# Editing an antibody Fv against Bradyrhizobium Blr0366

The target is the Blr0366 protein of Bradyrhizobium.

Target sequence: MRTGRHRCCASCIREDGPYLIGMMKLTLVQDQAIQALMAGIVGAETFDRVFAGIRFDNIEGTMLYAFAGNAEVASDIEDSYSPYIAAVASQVLDKQVDVVIVMPKVLQ

Starting Fv, numbered sequentially along each chain: VH: QVELVQSGAEVKKPGESLKISCKGSGYSFTSRTIGWVRQAPGKGLEWMGIIDPRYSSTRYSPSFQGQVTISADKSISTAYLQWSSLKASDTAMYYCATKEKKSVAFAYWGQGTLVTVSS VL: DIALTQPASVSGSPGQSITISCTGTSSDNVDLDYVSWYQQHPGKAPKLMIYDVNKRPSGVSNRFSGSKSGNTASLTISGLQAEDEADYYCSSLGLNGIGTVFGGGTKLTVL

A model of the two together, with the target as the first chain:
Amino acid sequence: MRTGRHRCCASCIREDGPYLIGMMKLTLVQDQAIQALMAGIVGAETFDRVFAGIRFDNIEGTMLYAFAGNAEVASDIEDSYSPYIAAVASQVLDKQVDVVIVMPKVLQ
Amino acid sequence: QVELVQSGAEVKKPGESLKISCKGSGYSFTSRTIGWVRQAPGKGLEWMGIIDPRYSSTRYSPSFQGQVTISADKSISTAYLQWSSLKASDTAMYYCATKEKKSVAFAYWGQGTLVTVSS
Amino acid sequence: DIALTQPASVSGSPGQSITISCTGTSSDNVDLDYVSWYQQHPGKAPKLMIYDVNKRPSGVSNRFSGSKSGNTASLTISGLQAEDEADYYCSSLGLNGIGTVFGGGTKLTVL
């Protein structure tokens, strides 16, 4: 760990200091697996409506980052579904996921 | 300050329809899912299903799929549990409950609605 | 047809500690990392006592604590008091949906 983390792999962290160890970009296969398991949990129709445009992007320590179409959708997903995403992602990644952050794809 | 207030007790006969309500206040109604829980007299808690009121997206326990309808009217911050044809075995206490944001635990419960179905 | 098994009853004397177990019957059905515990007095709605295995909501006595080992979650009540006499339910999320699974409940009697 940079001061307690390891496997720092992307520059998604601010440039002004060492990146946190344990940062890892998800592969397309991992992203698609999390999406498929979530669709199984909530149902395909619900998934297409609620999780429209979702992408599971990276994990930093135990914190998973995802992107959704806009700020309202991102907030709704995080508030109502983040524990289920964490459980599913922990299975797919074979890693502990404690926190899920959902961001809009284009910050306004 | 989150509060769930349910409709009053009901006495019905088999074959009648019923729709009971759960009104939420003290939070943004669409920001949290609402679950329904049955408790038959002297029995344990049974999860019936859940609704995401923003999209009216529902998920039912297999035991209750096709037996009840869960719905919501977000314009009045109210969720509903509905039977098209009641049975005597539907006699139970029915609770609505909701969660804190980013939680799976039901932190807030309605007072319950007693439904009695008898001839 | 429930995936979480609890003893039907437990008893203890005032001042003692008691433990209520909650055992998953299949790892495919429940995730005990999200176990919660509810207290229900007769005629009242359930009250959340413990969530996420070992966390207490605001206003819940620290006499209530939770733990997990393997497929079994435990609720421990220390310094048992008469008002602790109630039914206790464990609950967790089911991996086949966003639904909730409840244990069958445990009646706690304070002697």

All structures and changes in binding described here are computed predictions, not measurements.

## VH T33S and K102R, VL I98A

In the starting design, the first baseline, VH Thr33 grazes target Ser80 and VL Ile98 has no steady contact. VH Lys102 lies against target Glu78, forms a salt bridge with it, and shares a backbone hydrogen bond with target Asp79.

These edits are predicted to impair binding severely and are dropped. No reliable bound arrangement emerges, so the contacts cannot show which edit is responsible.

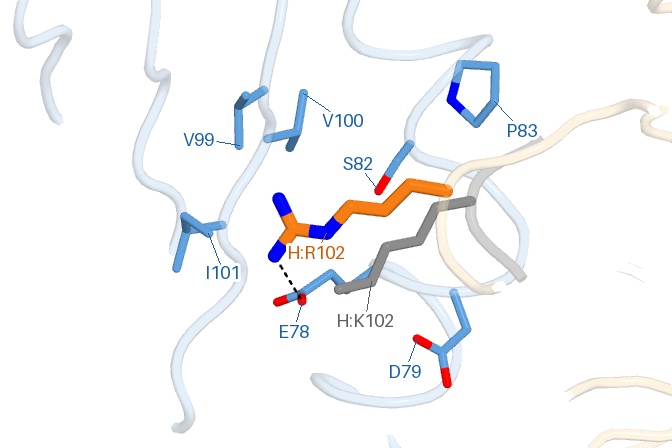
VH K102R near target Glu78, Asp79 and Pro83, with the old side chain gray, the new one orange and target residues blue. Throughout, dashed lines are the polar contacts of just the one model drawn; a bond that most other predictions lack is treated as absent in the text.

## VL V30I and I98M

Neither VL Val30 nor VL Ile98 touches the target consistently, and both replacements are also hydrophobic.

Binding is predicted to improve, and this variant becomes the baseline. The new residues make no steady contact in this model either, which leaves the gain unexplained.

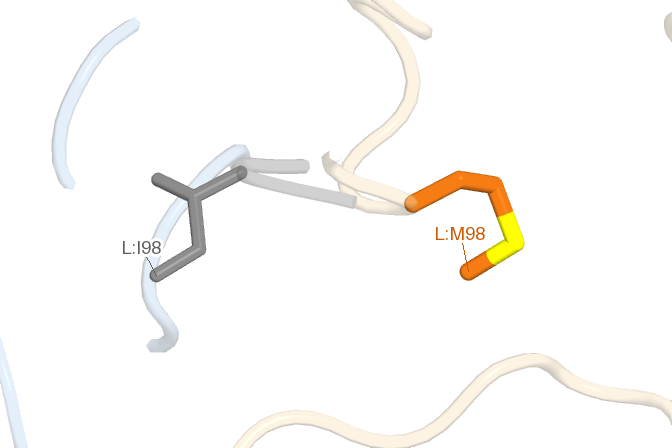
VL I98M, with the earlier binder overlaid on the new pose and no target residue near enough to draw.

## VH Y55D and K102N

VH Tyr55 rests on target Val50 and hydrogen-bonds through its backbone to target Arg49. VH Lys102 pairs with target Glu78.

The variant is predicted to impair binding greatly, and the baseline stands. Its placement is uncertain, but losing both an aromatic packing surface and a charge pair is a plausible cause.

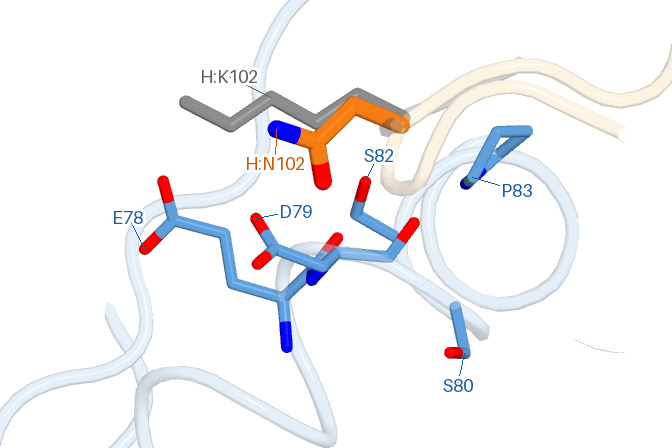
VH K102N, overlaid on the earlier pose beside target Glu78 and Asp79.

## VH R59F and K102H, VL L93V

VH Arg59 hydrogen-bonds to the backbone of target Gly40 and Ile41 and leans on target Val42. VH Lys102 bridges to target Glu78, while VL Leu93 contacts target Tyr84.

The prediction is sharply impaired binding with no dependable pose, so the edits are discarded. Each could contribute: the phenylalanine ring cannot replace arginine's hydrogen bonds, histidine is mostly neutral, and valine has less reach than leucine.

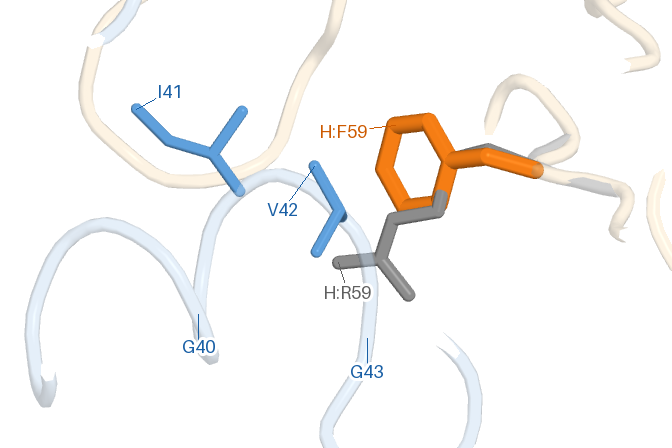
VH R59F, overlaid on the earlier pose beside target Gly40, Ile41 and Val42.

## VH S31T, D52S and Y55I

The backbone of VH Ser31 hydrogen-bonds to target Ser80, and VH Asp52 bonds to target Tyr81. VH Tyr55 engages target Arg49 and Val50.

Together the edits are predicted to impair binding heavily, and none is kept. The complex is too uncertain to inspect, though serine may be a poorer partner for target Tyr81 and isoleucine a poor substitute for a flat ring.

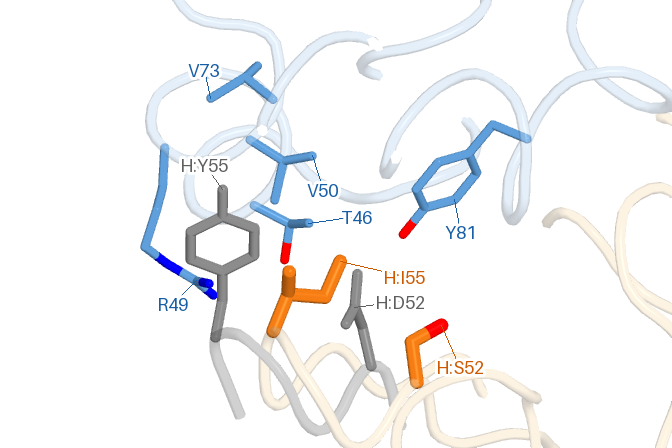
VH Y55I and D52S among target Arg49, Val50 and Tyr81.

## VH R54K, VL L93M and N96D

VH Arg54 sits against target Asp76 in a salt bridge. VL Leu93 touches target Tyr84, and VL Asn96 has no regular partner.

This combination is predicted to improve binding and is carried forward whole. VH Lys54 pairs with target Glu72 as well as Asp76, and VL Met93 spreads across target Pro83, Tyr84 and Ala87. VL Asp96 still makes no steady contact. Elsewhere, VL Gly97 gains a backbone hydrogen bond with target Ile41, while VH Arg59 loses its bonds to target Gly40 and Ile41. Broader charge pairing and methionine's flexible fit along the helix may both help, but their effects cannot be separated.

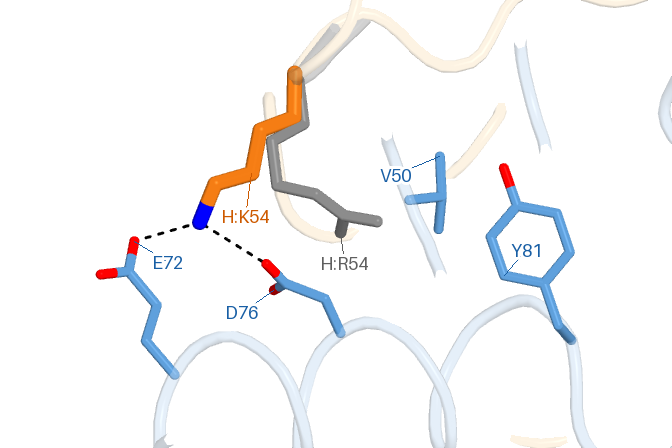
VH R54K with target Glu72, Asp76 and Tyr81.

## VH D52V, VL L95Y

VH Asp52 holds its hydrogen bond to target Tyr81, and VL Leu95 nestles against target Ile41 and Ala87.

The pair is predicted to impair binding and is set aside. VH Val52 only brushes target Ser80 and Tyr81, VL Tyr95 finds no stable contact, and the bond from VL Gly97 to target Ile41 disappears. Lost hydrogen bonding and lost packing probably share the cost.

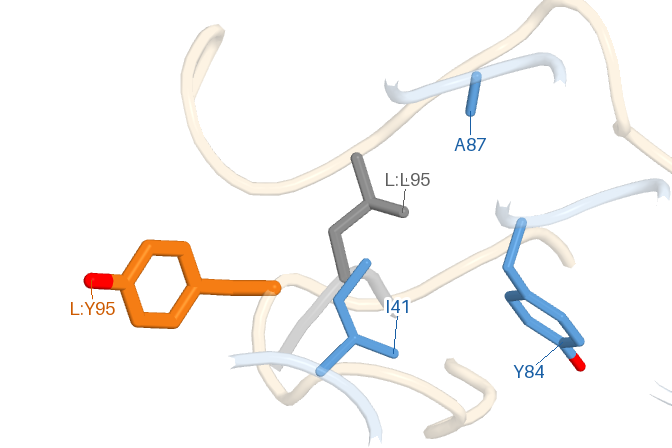
VL L95Y with target Ile41, Tyr84 and Ala87.

## VH K54Y, VL L95I

VH Lys54 bridges target Glu72 and Asp76, while VL Leu95 meets target Ile41 and Ala87.

Predicted binding is greatly impaired, leaving the baseline in place. No trustworthy pose is available. Removing a positive charge from an acidic patch is a likely liability, although isoleucine's different branching may matter too.

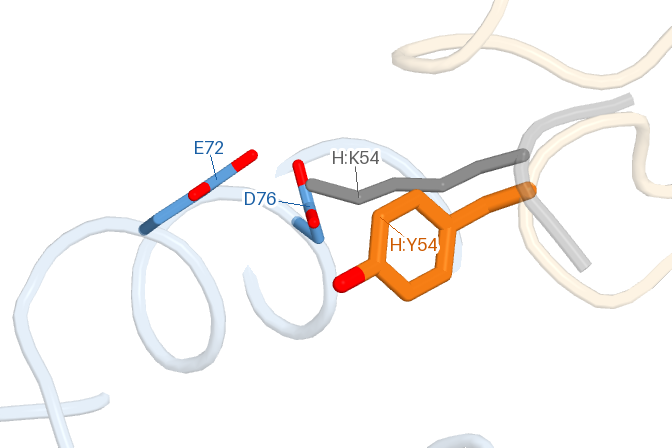
VH K54Y, overlaid on the earlier pose beside target Glu72 and Asp76.

## VL Y34V and M93W

VL Tyr34 lies on target Pro83, and VL Met93 covers that proline along with target Tyr84 and Ala87.

These edits are predicted to impair binding severely and are not retained. The Fv cannot be placed with confidence. Valine may lose the favorable packing of a ring against proline, and rigid tryptophan may not fit where methionine can bend.

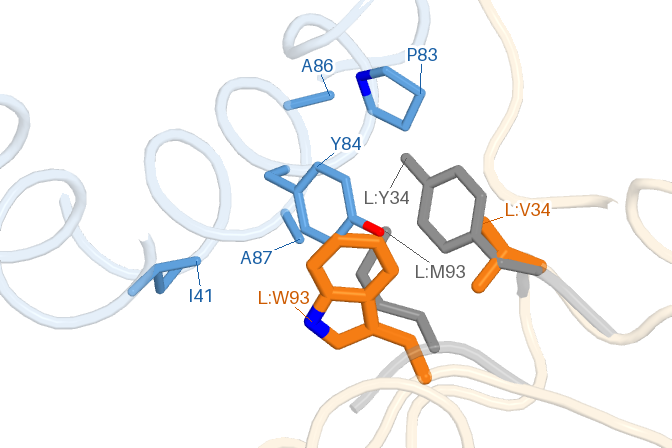
VL M93W and Y34V, overlaid on the earlier pose near target Pro83, Tyr84 and Ala87.

## VH D52Y, S57D and K102R

VH Asp52 bonds to target Tyr81, VH Ser57 touches target Thr46, and VH Lys102 engages target Glu78 and Asp79.

The variant is predicted to impair binding, so the baseline holds. VH Arg102 reproduces the lysine's contacts, and VH Asp57 keeps target Thr46 while adding a salt bridge to target Arg49. VH Tyr52 presses against target Ser80 and Tyr81 without the former hydrogen bond. That loss may outweigh the additions, a reminder that new contacts need not mean better predicted binding.

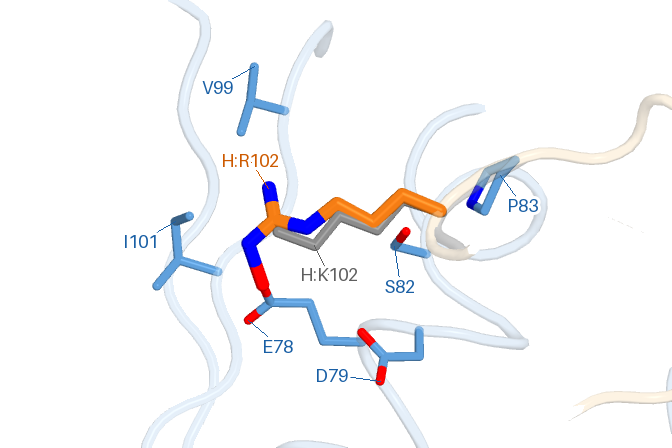
VH K102R with target Glu78, Asp79, Ser82 and Pro83.

## VH D52Y and S57Y

Tyrosines replace VH Asp52, the partner of target Tyr81, and VH Ser57, which rests on target Thr46.

Binding is predicted to be strongly impaired, and both edits are dropped. Since the previous variant adopts a pose with VH Tyr52 and this one has no reliable pose, a second large ring may crowd the loop. The two variants also differ at VH position 102, however.

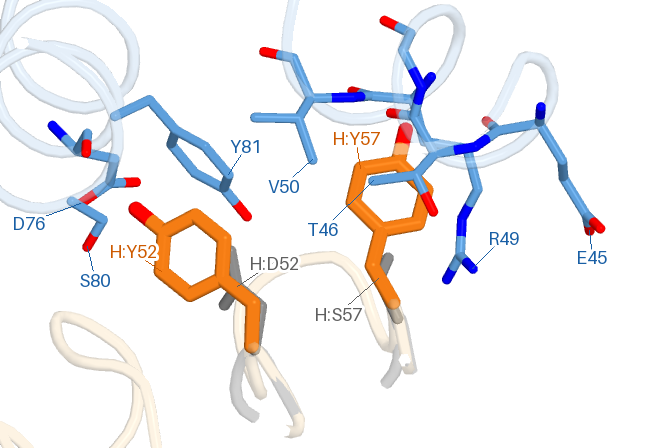
VH S57Y and D52Y, overlaid on the earlier pose near target Thr46, Arg49 and Tyr81.

## VH Y55Q and V104Y

VH Tyr55 contacts target Arg49 and Val50, and VH Val104 fits against target Pro83 and Tyr84.

The edits are predicted to impair binding markedly, and the baseline is unchanged. With no convincing complex, the explanation is tentative: glutamine gives up aromatic packing, while tyrosine may overfill the valine's space.

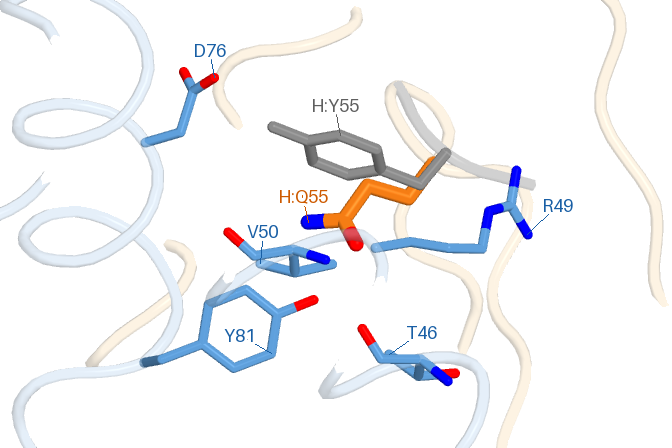
VH Y55Q, overlaid on the earlier pose near target Arg49, Val50 and Asp76.

## VH S57D and K102G

VH Ser57 adjoins target Thr46. VH Lys102 holds target Glu78 by its side chain and target Asp79 by its backbone.

This pair is predicted to impair binding greatly and is discarded. VH Asp57 again bridges to target Arg49, and VH Gly102 keeps the backbone bond but loses target Glu78. VH Lys54 also stops packing against target Asp76, and VH Tyr55 loses its bond to target Arg49. The missing lysine side chain is a likely cause, though S57D is never tested alone.

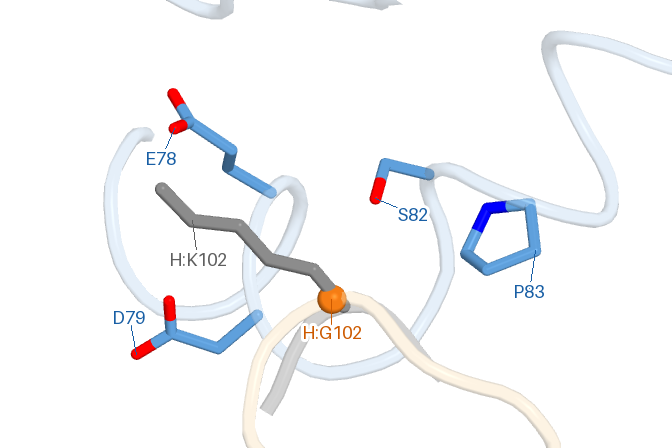
VH K102G with target Glu78, Asp79, Ser82 and Pro83.

## VH S103R, VL D31V

VH Ser103 skims target Asp79 and Pro83, and VL Asp31 only just reaches target Ala87.

The edits are predicted to improve binding and enter the baseline. VH Arg103 merely grazes target Pro83, and VL Val31 has no steady contact. However, VL Ile30 now settles on target Ala87, and VH Arg59 regains its bonds to the backbone of target Gly40 and Ile41, as VL Gly97 loses its own to Ile41. The benefit therefore seems indirect, perhaps a small reseating of the loops.

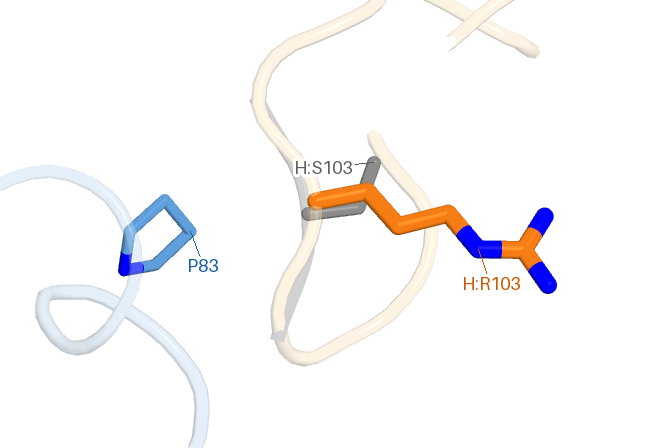
VH S103R beside target Pro83.

## VH Y55E, VL L95F

VH Tyr55 now lies against target Val50 and Asp76, hydrogen-bonding to the latter and, through its backbone, to target Arg49. VL Leu95 lightly touches target Ile41, Ala87, Val88 and Gln91.

The variant is predicted to impair binding severely and is not kept. Its pose is unresolved, but glutamate would remove the ring and could be repelled by target Asp76. Phenylalanine's bulk may add to the cost.

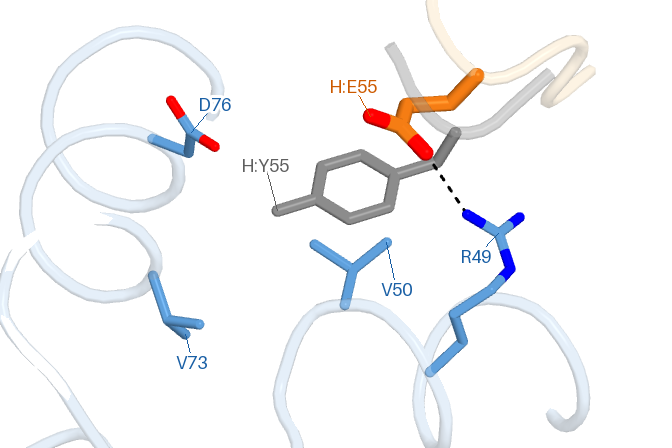
VH Y55E with target Arg49, Val50 and Asp76.

## The final design and what the target favors

The best design carries VH R54K and S103R with VL V30I, D31V, L93M, N96D and I98M. Together these are predicted to improve binding greatly over the start, and the interface is modelled with confidence.

Final sequence: VH: QVELVQSGAEVKKPGESLKISCKGSGYSFTSRTIGWVRQAPGKGLEWMGIIDPKYSSTRYSPSFQGQVTISADKSISTAYLQWSSLKASDTAMYYCATKEKKRVAFAYWGQGTLVTVSS VL: DIALTQPASVSGSPGQSITISCTGTSSDNIVLDYVSWYQQHPGKAPKLMIYDVNKRPSGVSNRFSGSKSGNTASLTISGLQAEDEADYYCSSMGLDGMGTVFGGGTKLTVL

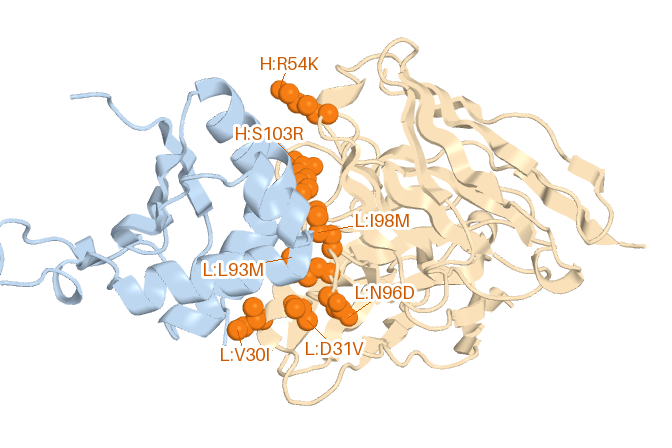
The whole final complex, with the target pale blue, the binder pale orange and side chains that differ from the start as orange spheres.

The predictions favor positive charge facing the target's acidic helix: VH Lys54 for Glu72 and Asp76, VH Lys101 for Asp79, and VH Lys102 for Glu78. They also favor hydrogen-bonding side chains, with VH Asp52 meeting target Tyr81, VH Lys99 meeting target Tyr84, a small VH Ser57 at target Thr46, and VH Arg59 at the backbone of target Gly40 and Ile41.

Packing calls for rings and flexible hydrophobic chains. VH Tyr55 covers target Val50 and Asp76, while VL Tyr34 and compact VH Val104 meet target Pro83. VL Met93 spans target Pro83, Tyr84 and Ala87. Although they make no steady contact when introduced, VL Ile30 ends up against target Ala87, Ser90 and Gln91, and VL Met98 against target Ile41, Val42, Tyr81 and Tyr84.

The predictions disfavor variants that replace VH Asp52 or Tyr55, remove the charge at VH 54 or 102, or put large rings at VH 57, VH 104, VL 93 or VL 95. Because every variant combines edits, these are patterns across combinations rather than isolated effects.